# A nanobody against the helical face of a DUF7674 protein

The surface this nanobody covers is a group of helices and their adjoining loops on a DUF7674 domain-containing protein from Rhizobiaceae. All structures and binding effects described here come from computation, and none has been measured in the laboratory.

Target: MNATEFTDRLRILLPEFTRIEERLKLEFFPAPIGIVSLCGEVGWHIAANFHSLRNLRALFEVIEAAMARGNDGLKNAVATGLIEGLISSSDNHLSEWEIIVPYLGMESKVYADAWIKFTDTGTISE

Starting nanobody: EVQLVESGGGVVQPGGSLRLSCVASRIIKNSGMKAWYRQTPGNQRDWLATIALFGVTEYADSVKGRFTVSRDNAKNTVYLQMNSLRPEDTALYYCRDWFSKYWGQGTLVTVSS

Predicted complex (target, then binder):
């Protein structure tokens, strides 16, 4: 799976995908949108709208397919962008992480657990 | 409350190098993705680079090959190494936390002979 295949599947399954792309075009102008940043915004959006989205099972199957069978660029973008966006949005009290966890495939869950563990142990004291 | 504090700006000759730092307050929990921008007077902020928590990076073409973003997660710090500096790199440099959308106050870089 390459980035074009992944984004084509997301465009079908995620109603707001084109609107996310248009917003990022304005923010990145005149540079093209980075794939890591796009995946981050997608992950953030999914968590922020988790209770209102349809196709959640299909969305997370595509995410897991990218994590398991994506090329290196896509794997990196989904892992470090999309999964981080899911967690960051959940931590801002828009959706609880516990509700999202059952939708994660094996590769997605392994990365998410490592990320959370790292950020918890690396947190600077108040 | 979130604070991002940039440092390392200064005056440097053309062809020189500077390393900028961005220290994030620990209040930014579970927010790993950071970005560097710069701004000249009268212009909007230009995106330069993004770095994810585990080090995956993206660069604007204007700085690719000259600028390198890196991070030290133990210090909650992101760096911008700027090499082969040119007068057009003179700007106020900002660090941004991608998801919380907090910005630092900026650090000034002046490249002049």
């Amino acid at each position: 799976m390459n980035a074009t295949e992944f984004t084509d599947r997301l465009r079908i399954l995620l109603p707001e995908f084109t609107r996310i792309e248009e917003r990022l075009k304005l923010e990145f102008f005149p540079a093209p949108i980075g794939i890591v940043s796009l995946c981050g915004e997608v992950g953030w959006h999914i968590a922020a709208n988790f209770h209102s989205l349809r196709n959640l099972r299909a969305l997370f199957e595509v995410i897991e397919a990218a994590m398991a069978r994506g090329n290196d660029g896509l794997k990196n973008a989904v892992a470090t962008g999309l999964i981080e966006g899911l967690i960051s949005s959940s931590d801002n009290h828009l959706s609880e992480w516990e509700i999202i966890v059952p939708y994660l495939g094996m590769e997605s869950k392994v990365y998410a657990d490592a990320w959370i563990k790292f950020t918890d142990t690396g947190t600077i004291s108040e | 409350e979130v604070q991002l504090v940039e440092s390392g700006g200064g005056v440097v000759q053309p062809g020189g190098s500077l390393r900028l730092s961005c220290v994030a307050s620990r209040i930014i929990k579970n927010s790993g993705m950071k970005a560097w921008y710069r701004q000249t007077p009268g212009n909007q902020r230009d995106w330069l680079a993004t770095i994810a928590l585990f080090g995956v990076t993206e660069y604007a073409d204007s700085v690719k090959g000259r600028f390198t973003v890196s991070r030290d997660n133990a210090k909650n710090t992101v760096y911008l190494q700027m090499n082969s500096l040119r007068p057009e790199d003179t700007a106020l440099y900002y660090c941004r936390d991608w998801f919380s959308k907090y910005w630092g106050q900026g650090t000034l870089v002046t490249v002049s002979s």

Numbering runs sequentially along each chain, with no antibody scheme. Edited residues belong to the binder and the residues they contact to the target. Each variant is made from, and compared with, the working design, the best one so far.

## The binding loops and the helical face

Lys29Asn + Phe99Leu replaces a CDR1 salt bridge partner of Asp120 and a CDR3 ring lying against Gly40, Trp44, Glu84, Gly85 and Ser88. Predicted affinity holds steady. Asn29 has no stable partner and Leu99 keeps only Gly40 and Trp44, but new bonds from binder Met33, Trp98 and Lys101 may compensate.

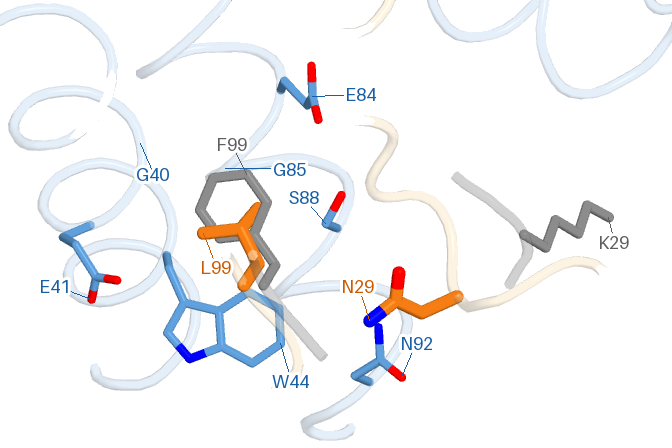
Phe99Leu and Lys29Asn near target Gly40, Trp44, Glu84 and Ser88, with old side chains gray, new ones orange and target residues blue. Only one of the repeated predictions is pictured each time, with dashes for its possible hydrogen bonds; the discussion ignores those that don't recur across predictions.

Arg26Lys + Phe54Met alters a CDR1 residue grazing Glu126 and a CDR2 ring resting on Tyr111, Trp115 and Phe118. Binding is predicted to stay level. Lys26 makes no lasting contact, while Met54 retains Trp115 and Phe118, suggesting that a flexible hydrophobic chain can serve this aromatic patch.

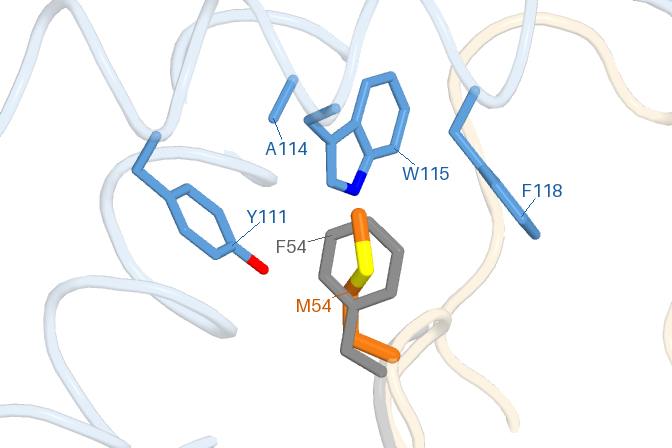
Phe54Met beside target Tyr111, Trp115 and Phe118.

In Ala52His + Trp98Val, the CDR2 alanine lightly touches Thr80 and Glu84, while the CDR3 tryptophan covers Leu24, Phe28 and Ser37 and hydrogen-bonds to Glu41. Predicted affinity falls sharply. No reliable complex emerges, so crowding by histidine and loss of the broad indole ring are both only possible causes.

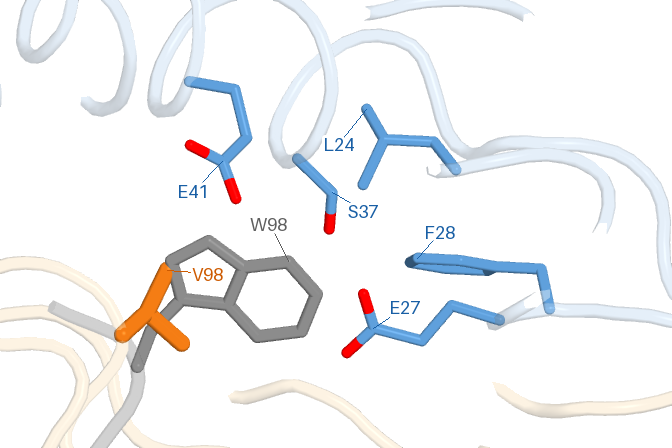
Trp98Val with target Leu24, Phe28, Ser37 and Glu41.

## The Gly34–Ser37 segment and the interface rim

Asn30Gly + Ser31Leu + Glu58Asp changes three residues. In CDR1, Asn30 bonds to Ser88 and Asp91 and touches Trp115, while Ser31 brushes Ser88 and Trp115. In CDR2, Glu58 lies against Gly34 and Val36 and bonds to the Ile35 and Val36 backbone. Predicted affinity hardly moves. Gly30 loses its partners, Leu31 meets Thr119, and the shorter acid preserves the glutamate's contacts.

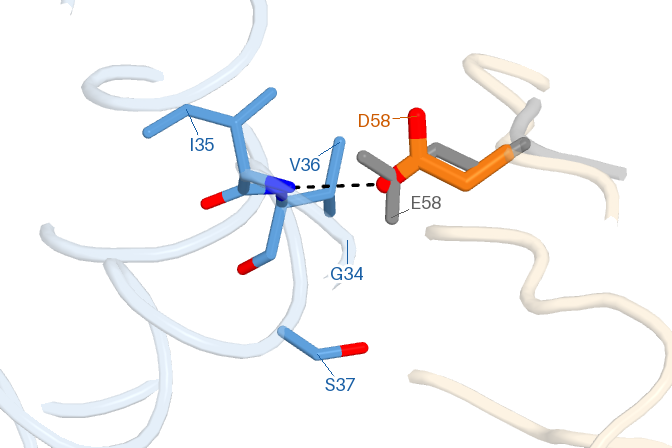
Glu58Asp beside target Gly34 through Ser37.

Phe54Arg + Arg96Lys replaces the ring on the aromatic patch and the CDR3 salt bridge partner of Glu27. The predicted effect is negligible. Lys96 keeps the bridge, Arg54 touches only Tyr111, and binder Asn73 leaves Phe118. A new bridge from binder Lys101 to Glu41 may offset the losses.

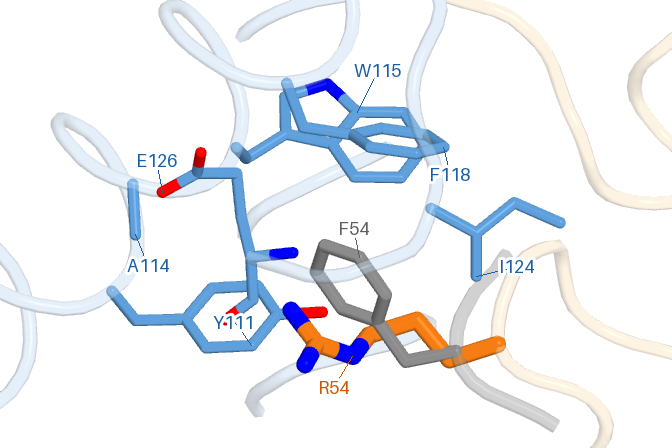
Phe54Arg near target Tyr111, Trp115 and Phe118.

Glu58Asn + Arg96Asn neutralizes both the acid bonded to the Ile35 and Val36 backbone and the base paired with Glu27. This is predicted to diminish binding greatly, leaving the nanobody's placement uncertain. Both positions tolerated edits that kept their charge, so one or both charges probably matter.

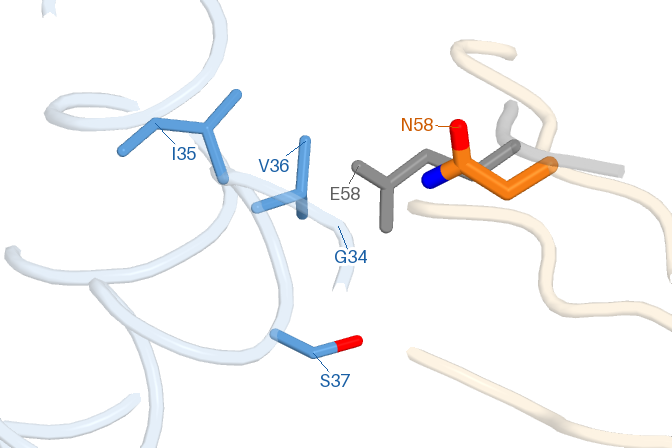
Glu58Asn at target Gly34 through Ser37.

Arg26Thr + Thr50Ser shortens residues that only skim Glu126 and, from CDR2, Ser37. Predicted binding is essentially unchanged. Thr26 has no steady partner and Ser50 still skims Ser37, consistent with both contacts contributing little here.

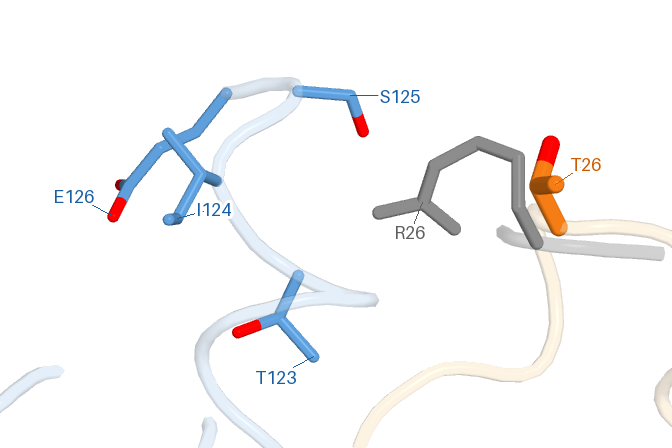
Arg26Thr near target Thr123 through Glu126.

Ser31Ile + Glu58Asp + Ser100Gly edits the serine near Ser88 and Trp115, the backbone-binding acid, and a CDR3 serine without a stable contact. Predicted affinity stays about where it was. Ile31 reaches Thr119, Gly100 remains free and Asp58 bonds only to Ile35. A new bond from the binder's Met33 backbone to Glu84 may balance that reduced hold.

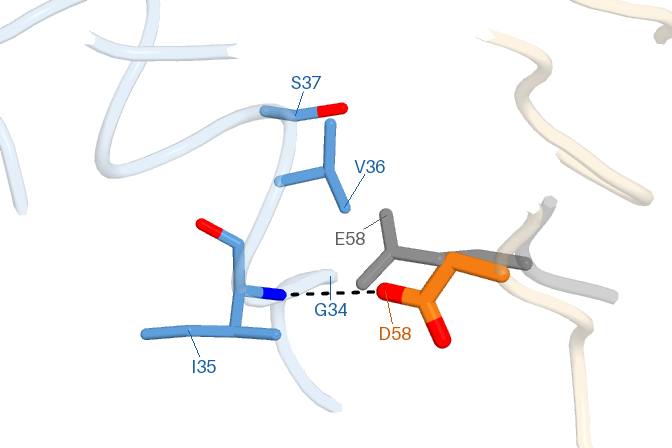
Glu58Asp against target Gly34, Ile35, Val36 and Ser37.

## CDR2, CDR3 and the central helices

Ala52Glu + Trp98Glu puts acids in place of the alanine near Thr80 and Glu84 and the tryptophan over Leu24 and Phe28. Predicted affinity falls steeply. The complex cannot be modelled with confidence, though repulsion from target Glu84, Glu27 or Glu41 and lost hydrophobic cover are plausible reasons.

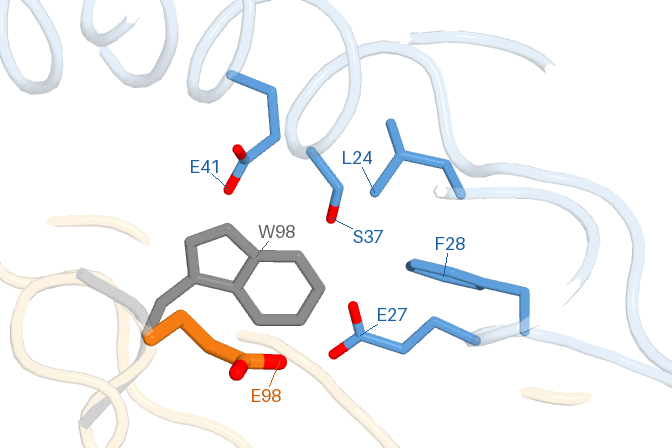
Trp98Glu, laid onto the earlier design's pose, near target Leu24, Glu27, Phe28 and Glu41.

Lys29Asn + Val56Gly + Glu58Asp changes the partner of Asp120, a CDR2 valine resting on Asn76, and the acid at Ile35 and Val36. The combination is predicted to boost binding greatly and becomes the working design. Asn29 grazes Asp91, and Gly56 lies lightly against Val36, Asn76 and Thr80. Asp58 adds bonds to the Ser37 backbone and side chain, and the backbones of binder Gly32 and Met33 bond to Glu84. Glycine may let CDR2 settle closer, since the other two edits appeared earlier without benefit, but it is not tested alone.

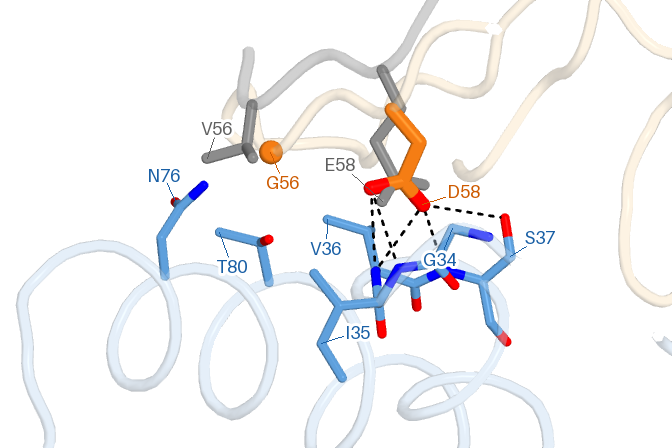
Glu58Asp and Val56Gly with target Gly34 through Ser37, Asn76 and Thr80.

Leu53Pro + Gly56Pro + Phe99Tyr replaces a CDR2 leucine that touches Trp115 and Phe118 and bonds to Glu84 through its backbone, the new glycine, and the ring by Gly40 and Trp44. A large fall in affinity is predicted, with no dependable binding geometry. Proline lacks a backbone NH and restricts loop shape, so the prolines are plausible causes, although the three edits cannot be separated.

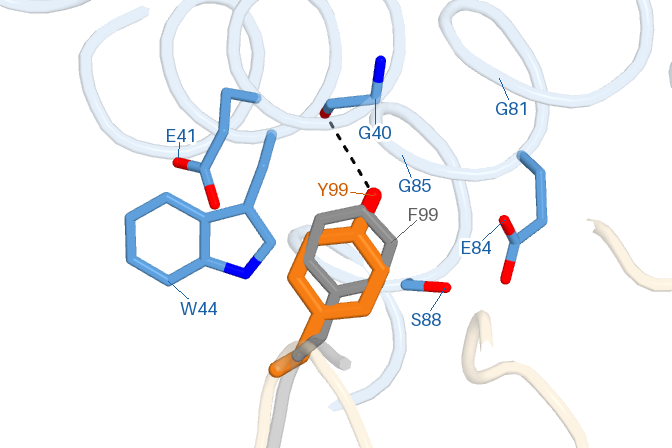
Phe99Tyr among target Gly40, Trp44, Glu84 and Gly85.

Phe99Leu + Ser100Arg changes the ring contacting Gly40, Trp44, Gly85 and Ser88, along with its uninvolved neighbor. Predicted affinity rises, and both edits are carried forward. Leu99 holds Gly40 and Trp44, and Arg100 also leans on Trp44. Binder Met33, Tyr37 and Thr50 gain packing, while the Gly32 bond to Glu84 and the Trp98 bond to Glu41 disappear. Arginine lying against an aromatic ring may help, though its share is not isolated.

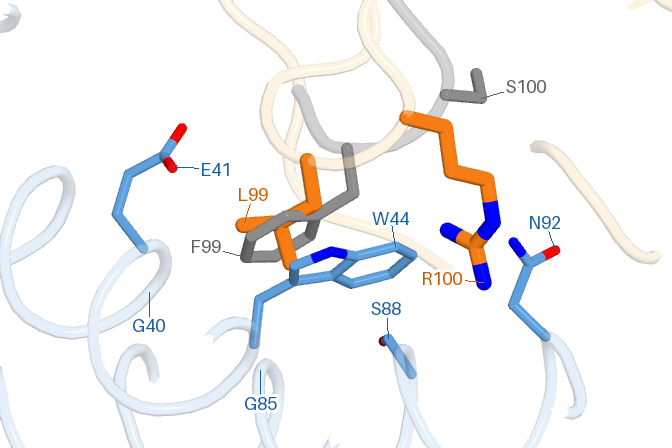
Phe99Leu and Ser100Arg near target Gly40, Trp44 and Ser88.

Asp58Gln + Arg100Tyr swaps the acid bonded along Ile35 to Ser37 and the arginine on Trp44. Binding is predicted to diminish sharply, and no trustworthy arrangement is found. This second failure with an amide at 58 suggests that the exposed backbone prefers a carboxylate, although each amide came with another edit.

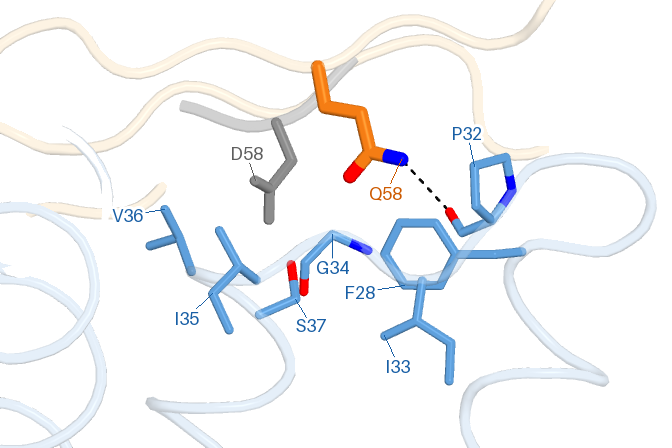
Asp58Gln beside target Gly34 through Ser37.

Phe54Tyr + Trp98Ile edits the ring on Tyr111, Trp115 and Phe118 and the indole now spanning Leu24, Glu27, Phe28, Ser37 and Glu41. Predicted affinity falls a long way. Tyr54 keeps its contacts and adds a bond to the Ala114 backbone, whereas Ile98 reaches only Phe28, and binder Met33 and Tyr37 lose packing. The missing tryptophan is the likelier cause.

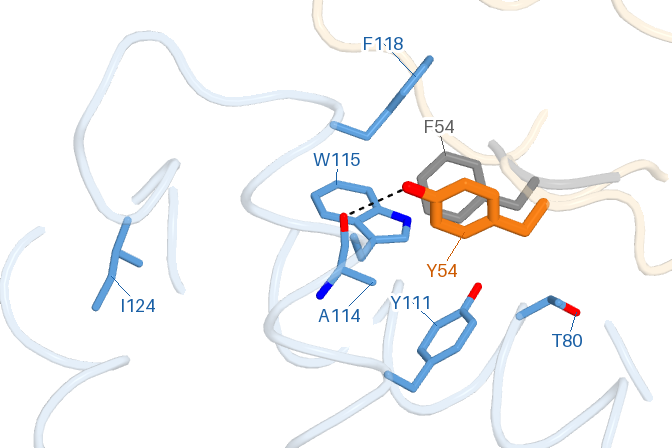
Phe54Tyr with target Tyr111, Ala114, Trp115 and Phe118.

Met33Ser + Thr50Arg replaces a CDR1 methionine touching Val36, Gly40 and Glu84 and a threonine now bonded to Ser37. The pair is predicted to diminish binding severely, and the docking becomes unreliable. Serine may leave a cavity, or arginine may be too large for the space.

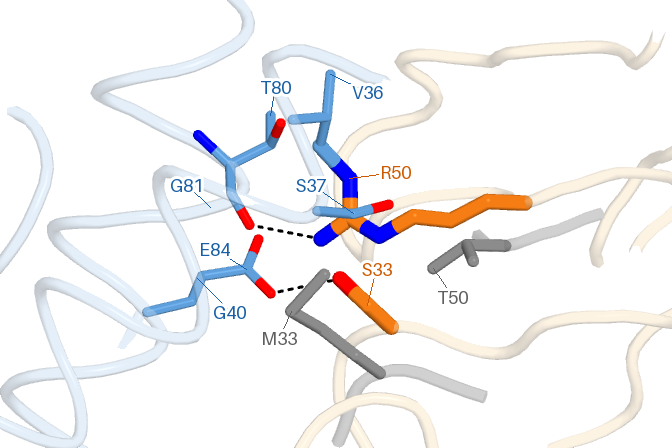
Met33Ser and Thr50Arg near target Val36, Ser37, Gly40 and Glu84.

## The pocket between Trp44 and Glu84

Ser31Ala + Leu99Gln changes a serine brushing Glu84, Trp115 and Thr119 and the leucine on Gly40 and Trp44. Predicted affinity falls markedly. Ala31 has no steady contact and Gln99 keeps only Trp44. Binder Trp98 regains its Glu41 bond, but Met33 loses Gly40 and Glu84. A flexible polar amide probably fills this pocket poorly.

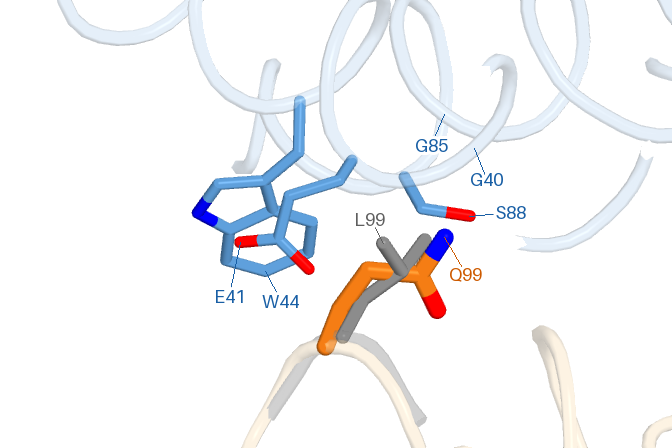
Leu99Gln near target Gly40 and Trp44.

Ser31Ala + Leu99Tyr starts from the same lightly engaged serine and the same leucine on Gly40 and Trp44. It is predicted to boost binding and becomes the working design. Ala31 meets Ile124, while binder Met33 and Thr50 lose some packing. Tyr99 spans Gly40, Trp44, Glu84, Gly85 and Ser88, bonding to Glu84 and the Gly85 backbone. Only position 99 differs from the previous variant, so tyrosine is clearly favored over glutamine, probably for its ring and hydroxyl. Its earlier failure may therefore reflect the accompanying prolines.

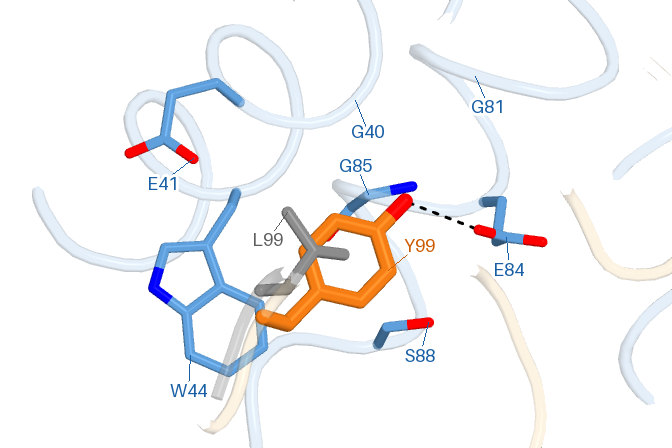
Leu99Tyr among target Gly40, Trp44, Glu84, Gly85 and Ser88.

Gly56Val + Tyr99Phe restores two starting residues, replacing the glycine near Val36, Asn76 and Thr80 and the tyrosine bonded to Glu84 and Gly85. Predicted affinity falls heavily. Phe99 keeps the packing without the hydrogen bonds, and Val56 presses on Asn76 and Thr80. Binder Asp58 loses Ser37, and Arg100 loses a bond to the Ser88 backbone. Valine may hold CDR2 away, and the missing hydroxyl may add to the cost.

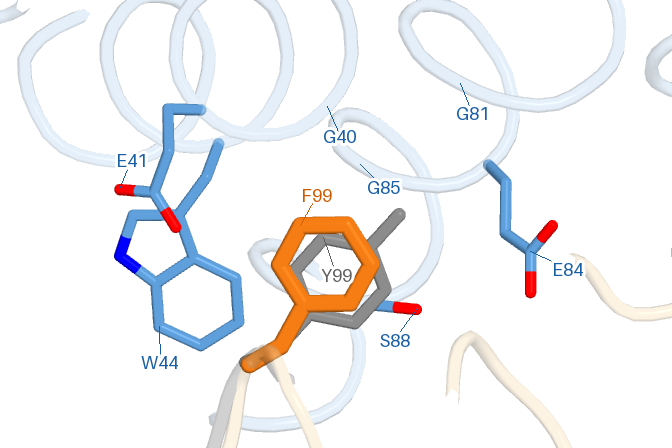
Tyr99Phe with target Gly40, Trp44, Glu84 and Gly85.

## What this surface asks of a binder

The best design carries Lys29Asn + Ser31Ala + Val56Gly + Glu58Asp + Phe99Tyr + Ser100Arg. Its predicted affinity is far above that of the start, and its interface is modelled with confidence.

Final nanobody: EVQLVESGGGVVQPGGSLRLSCVASRIINNAGMKAWYRQTPGNQRDWLATIALFGGTDYADSVKGRFTVSRDNAKNTVYLQMNSLRPEDTALYYCRDWYRKYWGQGTLVTVSS

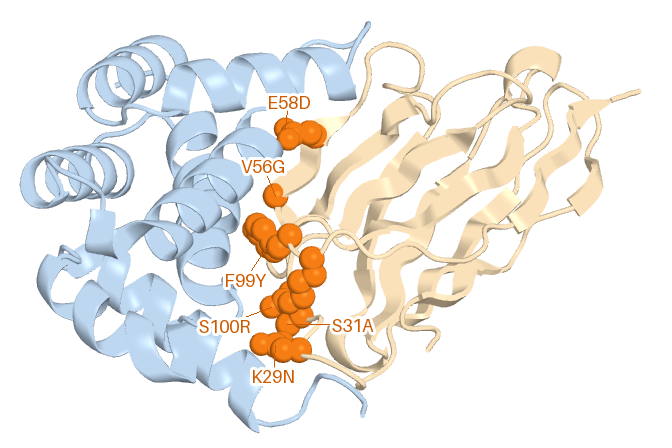
The whole final complex, with the target pale blue, the binder pale orange and side chains that differ from the start as orange spheres.

The predictions favor an acid at binder position 58 against target Ile35 to Ser37, preferably aspartate paired with glycine at 56. In CDR3, they favor a positive charge at 96 for target Glu27, tryptophan at 98 over Leu24 and Phe28, and tyrosine at 99 between Trp44 and Glu84, with arginine beside it at 100. Binder Met33 and Leu53 supply hydrophobic contacts and backbone bonds to target Glu84. Phe54 covers the target's aromatic patch but tolerates replacement, as do binder positions 26 and 29 to 31.

The edits to avoid, all seen only in combinations, are amides at 58, loss of charge at 96, smaller residues at 33 or 98, bulky or charged residues at 50 or 52, prolines at 53 or 56, and glutamine at 99.